# Designing a minibinder for a LuxR-type domain

The target is an HTH luxR-type domain-containing protein from Bacillales.

Target sequence: MMPIHADELNVLHQFYSNYGLTQREKEILSLLATYGYTNKEIAENCCISEKTVKIHLANIMNKIGIGSMRKLLALLLQQALLVSRLGANDQVRVASVGMV

Starting binder sequence: SEFLLRILKRYLNYVSVKEQKEVLRDLIRRGVITVETARELVQEVLEDAKNDSDSLFSEDAIAEIEEFLRELEEAVNS

Computed backbone of the complex, before any changes:
Amino acid sequence: MMPIHADELNVLHQFYSNYGLTQREKEILSLLATYGYTNKEIAENCCISEKTVKIHLANIMNKIGIGSMRKLLALLLQQALLVSRLGANDQVRVASVGMV
Amino acid sequence: SEFLLRILKRYLNYVSVKEQKEVLRDLIRRGVITVETARELVQEVLEDAKNDSDSLFSEDAIAEIEEFLRELEEAVNS
Repeated sequence: MMPIHADELNVLHQFYSNYGLTQREKEILSLLATYGYTNKEIAENCCISEKTVKIHLANIMNKIGIGSMRKLLALLLQQALLVSRLGANDQVRVASVGMV
Repeated sequence: SEFLLRILKRYLNYVSVKEQKEVLRDLIRRGVITVETARELVQEVLEDAKNDSDSLFSEDAIAEIEEFLRELEEAVNS
């Protein structure tokens, strides 16, 4: 069952279409960005170890120019907050606290 | 939503206790989460920090998280 396609993937879709991610890297990034999966859940879904997931995530972050897992998660959180507020209130506050 | 909470929990594991407080208090103030939800998230972060050998949190940071959890527990019961 697929989650609802929403704008929550927008930021990261631009990243992986433009940065030469491998198919496996796209799958891993998509699982994180679509479902919020932990590294353990990604590993189970992909039938690989958590260590391998961490290596793929590091490579993804290096390719897209995001220097840390913190920044990646902050972007996903900002996107999730925006989606949850569909036209009600902007919620850039996490971005200004966490990403600036 | 479940996605928001999952990402929020992961984010909280990567930021200082000061930032945890700032983010959660802001989300409570704006009605995005309840105080009880914040308490549950902090409880989970604390458990992860104690049980995960790869934890980013020092013993001093863990003590700060425990104090923040107590503060949230008091707020839930008030």

Every structure and every effect on binding described here comes from computation, not experiment.

## The first helix and its neighbors

Round 1 tries V15S, and predicted binding is essentially unchanged. In the loop after the binder's first helix, Val15 rests against target Arg70, which serine only grazes. That packing seems dispensable. The starting design remains the template, the best design so far, on which each round builds.

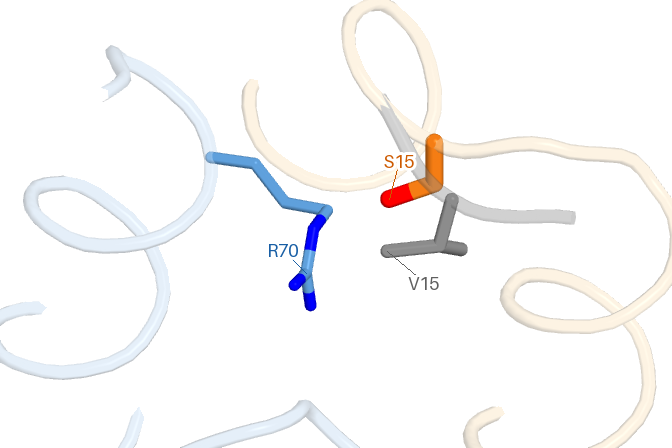
V15S beside target Arg70, with the old side chain gray, the new one orange and target residues blue. Dashes in these pictures mark polar contacts in a single prediction; some don't hold up in repeat predictions, and the text doesn't count them.

Round 2 compares F3M/L41I/L56I with the template, and the computed outcome is positive for binding. Binder Phe3 lies against target Glu8, Ala33 through Gly36, and Ala80. The flexible methionine keeps Glu8 and reaches Ile4 and Leu12 instead, while binder Arg6 and Arg10 lose hydrogen bonds. Positions 41 and 56 make no lasting target contact, so Met3 is a plausible but unproven cause. All three substitutions carry forward.

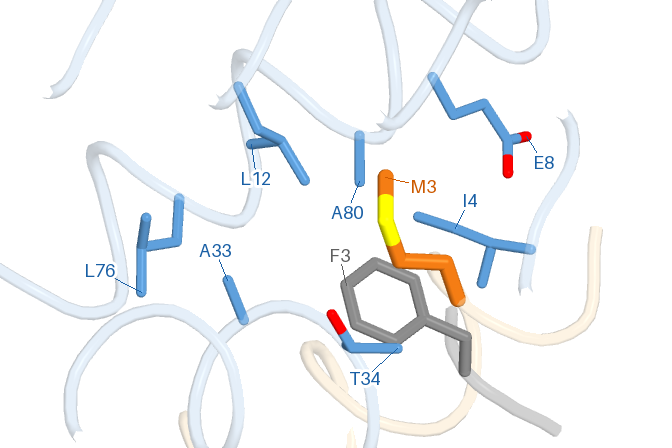
F3M among target Ile4, Glu8, Leu12, Ala33 and Thr34.

When it comes to E40D in round 3, modelled binding stays about where it was. Neither acidic side chain engages the target from this site in the binder's third helix, and the template keeps Glu40.

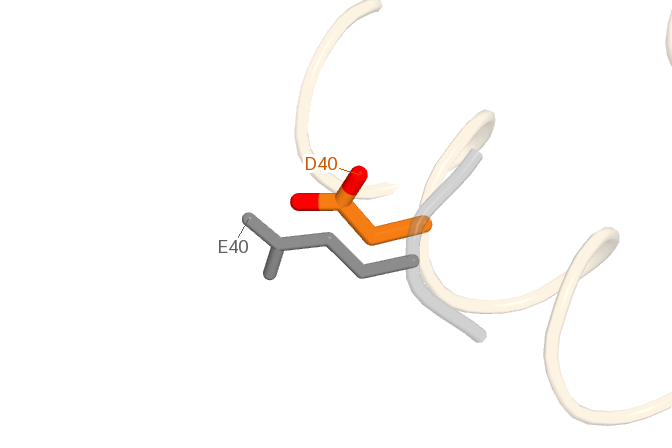
E40D, with no target residue near enough to draw.

In round 4, M3E is expected to weaken the complex. Glutamate gives up target Ile4, Glu8 and Leu12 and touches only Thr34. A carboxylate probably suits neither the nonpolar side chains nor the acidic Glu8, and Met3 stays.

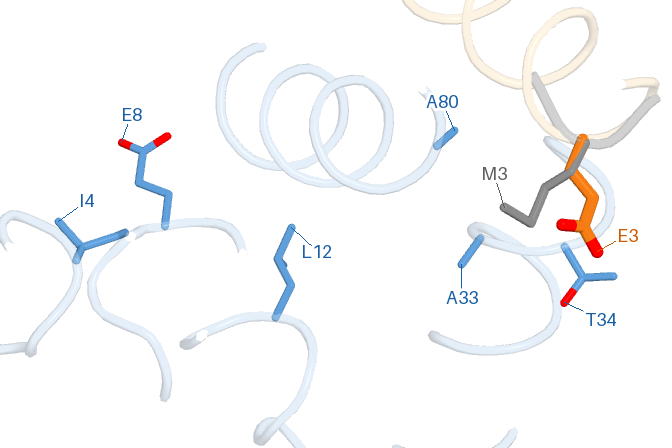
M3E near target Ile4, Glu8, Leu12 and Thr34.

## Along the target helix bearing Arg70 and Leu77

Round 5's I7M/Y11N/E19A makes predicted binding much weaker. In the template, Ile7 sits against target Ala33, Leu76 and Leu77, Tyr11 covers target Leu73, Ala74 and Leu77, and Glu19 forms a salt bridge with target Arg70. The variant cannot be placed reliably. Losing an aromatic ring and a charge pair could explain this, but no single substitution can be blamed.

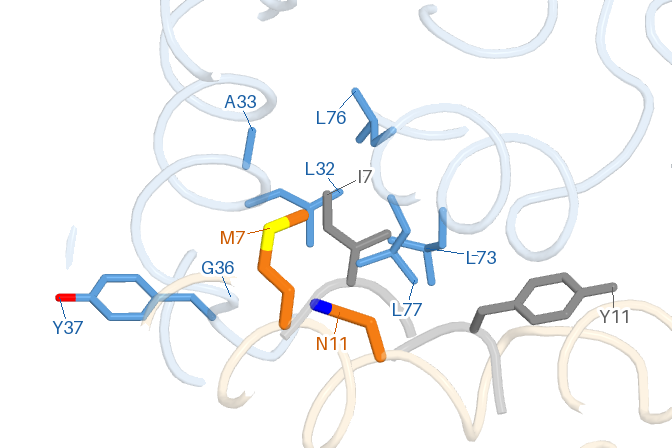
I7M/Y11N with target Ala33, Leu73, Leu76 and Leu77.

After V15D in round 6, predicted binding is sharply reduced. Binder Val15 touches target Arg70, so an acid might look attractive, yet no dependable binding arrangement emerges. Since serine is tolerated, the trouble probably lies in aspartate's charge or its effect on the loop, more than in losing valine.

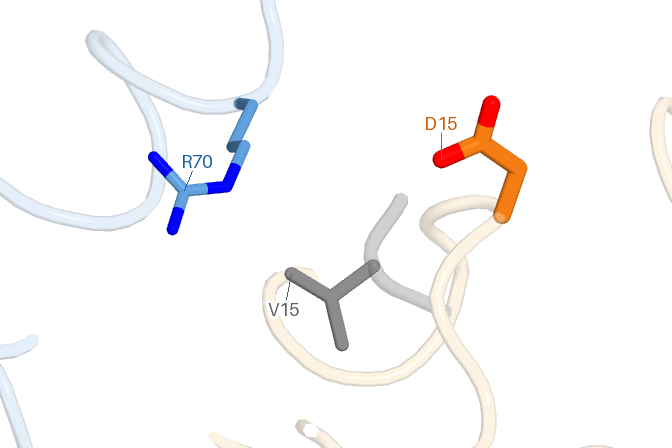
V15D laid onto the template's pose, beside target Arg70.

Round 7 sets L8Y against the template, with a strongly negative computed outcome. Like leucine, binder Tyr8 contacts target Leu77, and it adds Val97. Binder Arg6 gains a hydrogen bond to the target's Thr34 backbone, but binder Leu4 leaves target Ala80. The bulky ring may disturb how the helix sits, despite the added contacts.

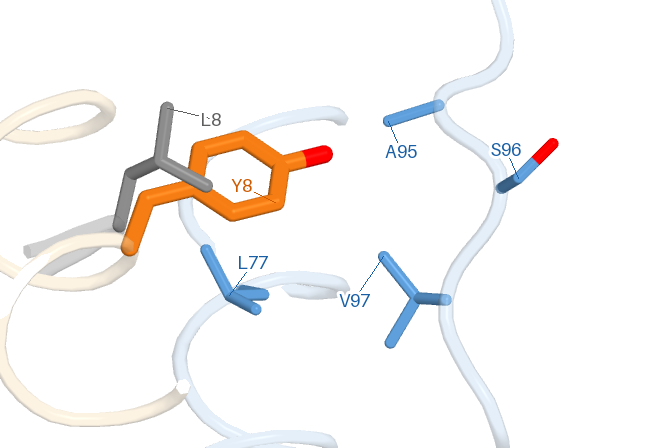
L8Y near target Leu77, Ala95, Ser96 and Val97.

With R10Q/V15D/E19W in round 8, the binder is predicted to bind far less avidly. Its pose shifts, and Gln10 keeps target Thr38 and Leu73 but loses Gly36. Trp19 trades the salt bridge with target Arg70 for contact with Gly98, while binder Asp15 still touches Arg70. V15D is damaging alone, so the cost of its companions is unclear. The template is unchanged.

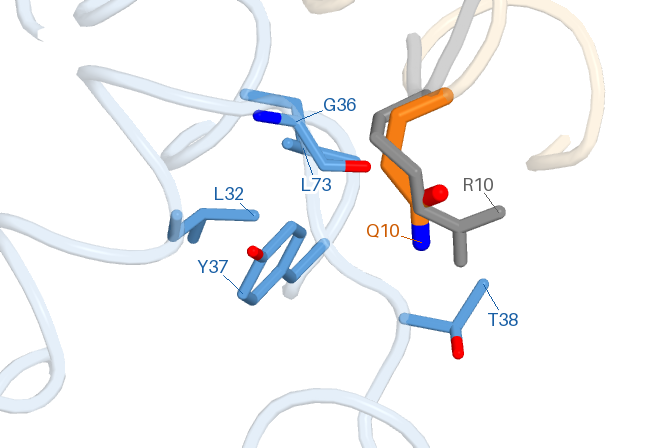
R10Q with target Leu32, Gly36, Thr38 and Leu73.

## The binder's third helix

As for E47R in round 9, modelled binding gets better. Neither side chain holds a steady target contact, so direct interactions do not explain the gain. Elsewhere, binder Met3 picks up target Val11, binder Arg6 hydrogen-bonds to the target's Thr34 backbone, and binder Val23 meets target Val97. The charge reversal may act indirectly. Arg47 joins the template.

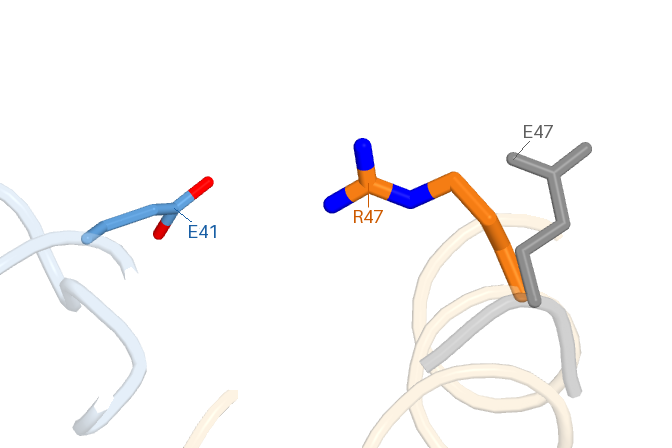
E47R with target Glu41.

## Around target Ala33, Thr34 and Tyr35

In round 10, M3V/Y14F/D54Y is expected to weaken the complex greatly. Val3 touches target Thr34 in place of Glu8, Val11 and Ala33, and Tyr54 loses aspartate's salt bridge with target Lys54. Phe14 preserves tyrosine's contacts with target Met69, Arg70 and Leu73. Binder Arg10 gains hydrogen bonds as Arg6 loses its own. Suspicion falls on positions 3 and 54, though this round cannot separate the effects.

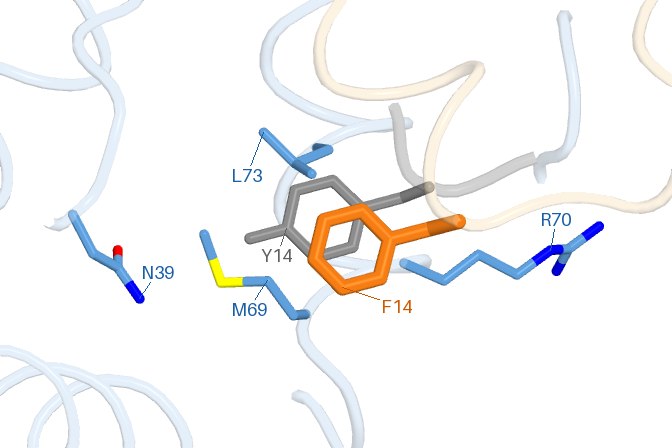
Y14F with target Asn39, Met69, Arg70 and Leu73.

Round 11's M3H/R6V/D54E makes computed binding weaker. His3 touches target Ile4, Glu8 and Thr34 and hydrogen-bonds to the Ala33 backbone, but misses Val11. Val6 still lies against target Tyr35, yet its side chain cannot supply arginine's hydrogen bond to Thr34. Glu54 keeps the salt bridge with target Lys54, which makes the first-helix substitutions the likelier causes.

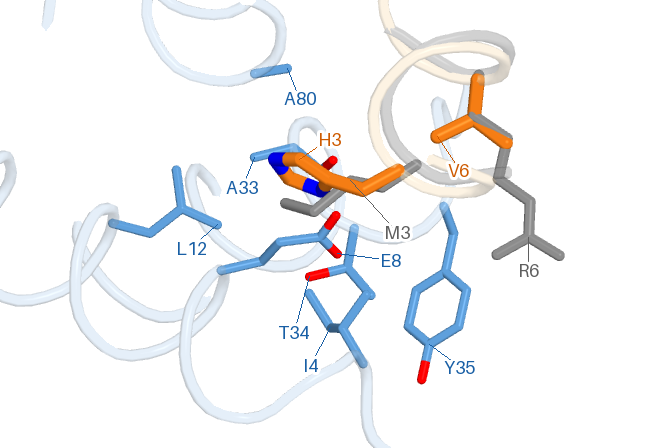
M3H/R6V among target Ile4, Glu8, Ala33, Thr34 and Tyr35.

After M3I/L8N/D26N in round 12, predicted binding is greatly reduced. The substitutions alter the residue facing target Glu8, Val11 and Ala33, put a polar group where leucine meets target Leu77, and remove a negative charge beside target Arg93. Any could matter, but the variant's placement is too uncertain to tell.

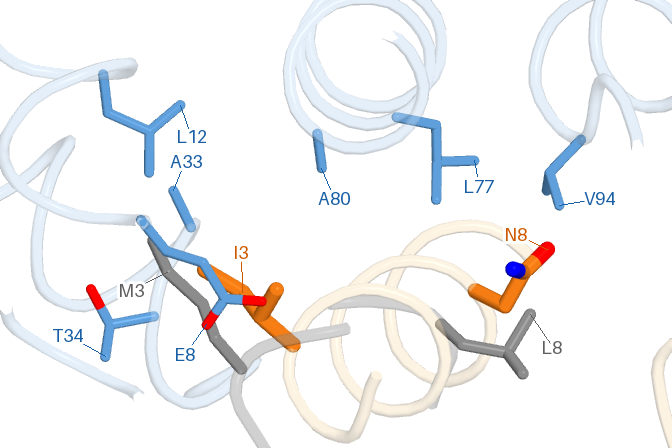
M3I/L8N with target Glu8, Leu12, Ala33 and Leu77.

Round 13 compares M3Y with the template, and the computed outcome is negative. Tyrosine hydrogen-bonds to the target's Ala33 backbone and lies along Ala33, Thr34 and Ala80, much where phenylalanine began. Binder Arg6 and Arg10 also gain backbone hydrogen bonds. These apparently fail to make up for leaving target Glu8 and Val11.

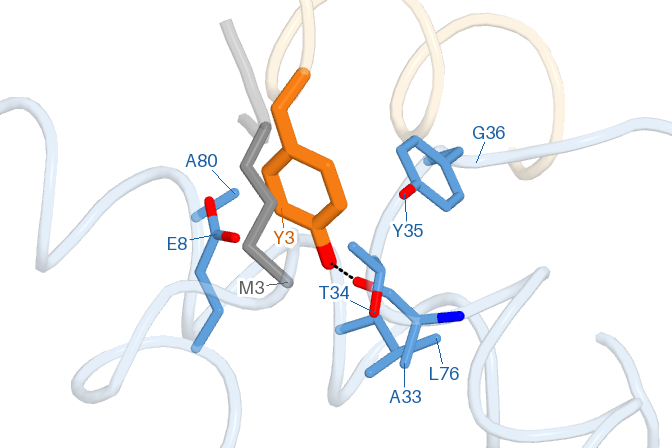
M3Y near target Glu8, Ala33, Thr34 and Ala80.

With M3V alone in round 14, the binder is expected to bind less avidly. The short, branched valine settles on target Thr34 and Tyr35, away from Glu8 and Val11. The pose shifts, and binder Ile7 loses target Ala33. Position 3 seems to need reach as well as hydrophobicity, and the template retains Met3.

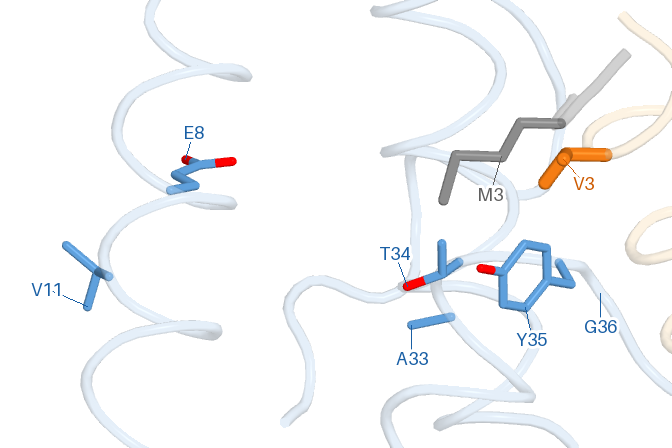
M3V with target Glu8, Val11, Thr34 and Tyr35.

When it comes to R6N in round 15, predicted binding gets better. Asparagine keeps both the hydrogen bond to the target's Thr34 backbone and the contact with Tyr35. Binder Arg10 now reaches target Leu32 and hydrogen-bonds to the Gly36 backbone, although binder Val23 loses target Val97. A shorter hydrogen-bond donor may let the helix settle more snugly. Asn6 carries forward.

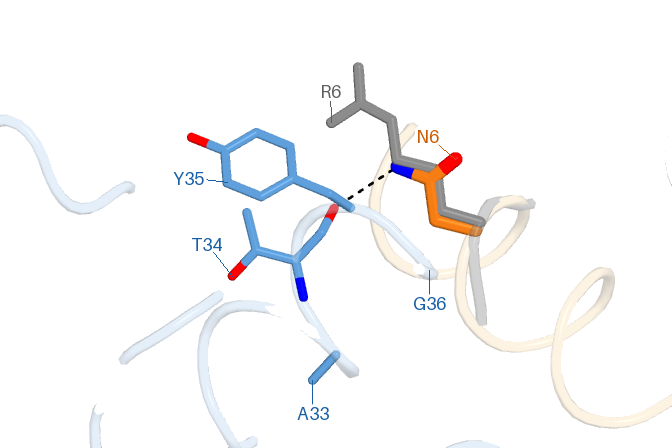
R6N beside target Ala33, Thr34, Tyr35 and Gly36.

In round 16, M3Y/I7L/R10H is expected to weaken the complex severely. Tyr3 retreats to target Thr34 and Ala80, Leu7 loses target Ala33, and His10 keeps only target Leu73 from arginine's network. The pose shifts and binder Asn6 loses its hydrogen bond. M3Y alone hurts an earlier template, and the other substitutions may compound that loss.

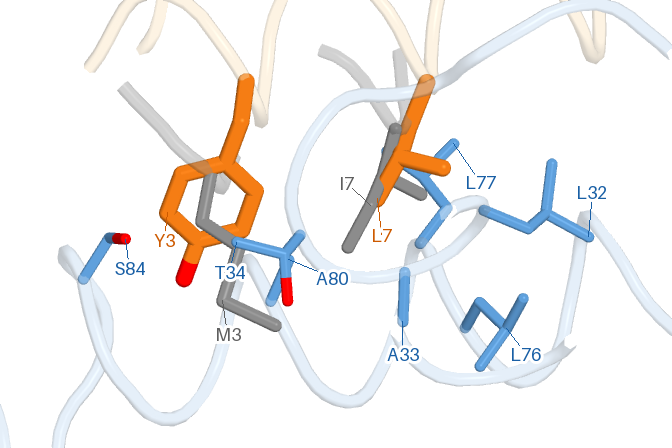
M3Y/I7L among target Ala33, Thr34, Leu76, Leu77 and Ala80.

## Polar sites near target Glu50 and Thr34

Round 17's S53F makes modelled binding little different. In a binder loop, Ser53 only brushes target Glu50, and phenylalanine finds no lasting partner. The ring appears to have nothing to grip, and the template keeps serine.

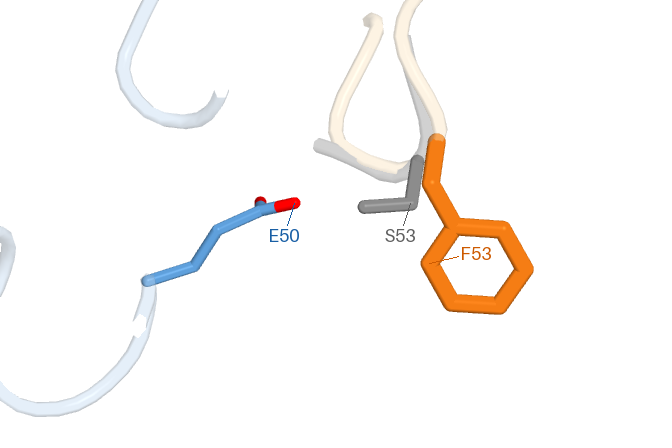
S53F near target Glu50.

After N6D in round 18, predicted binding is reduced. Aspartate still touches target Tyr35 but loses the hydrogen bond to the Thr34 backbone, and binder Arg10 slips off target Leu32. Although similar in size to asparagine, aspartate lacks the amide NH2 that can donate to a backbone carbonyl, a likely reason for the loss. Asn6 stays.

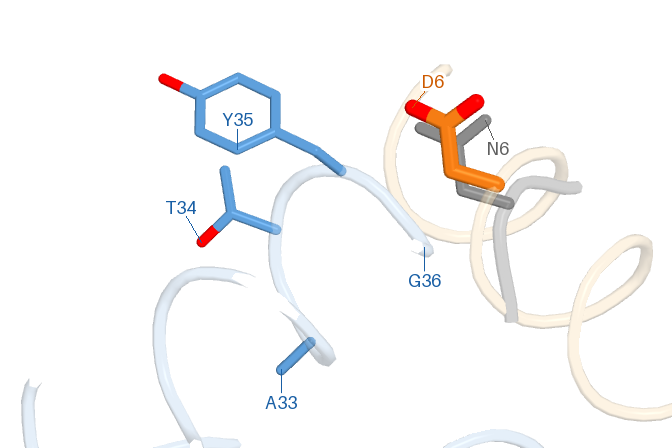
N6D beside target Ala33, Thr34, Tyr35 and Gly36.

## The whole interface

The best design comes from round 15. It carries F3M/R6N/L41I/E47R/L56I and is predicted to bind far better than the starting design.

Final binder sequence: SEMLLNILKRYLNYVSVKEQKEVLRDLIRRGVITVETAREIVQEVLRDAKNDSDSIFSEDAIAEIEEFLRELEEAVNS

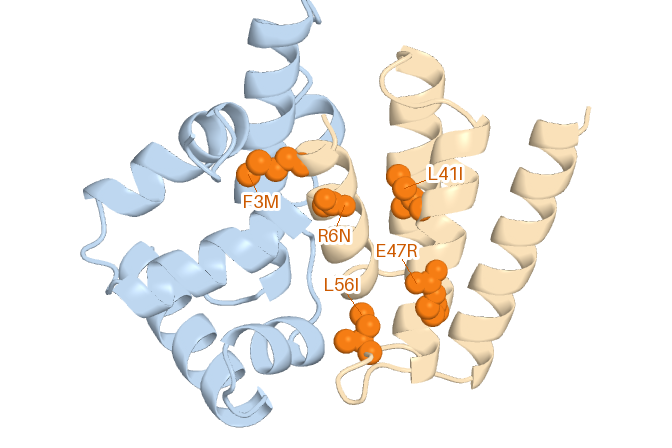
The final complex, with the target pale blue, the binder pale orange and side chains that differ from the start as orange spheres.

The predictions favor a first helix that lays Leu4, Ile7, Leu8, Tyr11 and Tyr14 along the largely nonpolar target surface from Met69 to Leu81. At binder position 3 they favor a long, flexible, nonpolar side chain that reaches target Val11 and Leu12, with methionine outperforming glutamate, valine and tyrosine. Position 6 does best with asparagine, a compact donor to the target's Thr34 backbone, while binder Arg10 spans target Leu32, Gly36, Thr38 and Leu73.

Around this core, the favored design pairs binder Glu19 and Asp54 with target Arg70 and Lys54, though neither salt bridge is tested alone, and Arg47 helps without steady contact. Binder positions 40 and 53 tolerate the substitutions tried. The predictions argue against aspartate at 6 or 15, against a bulky tyrosine at 8, and against trading Met3's packing for extra hydrogen bonds.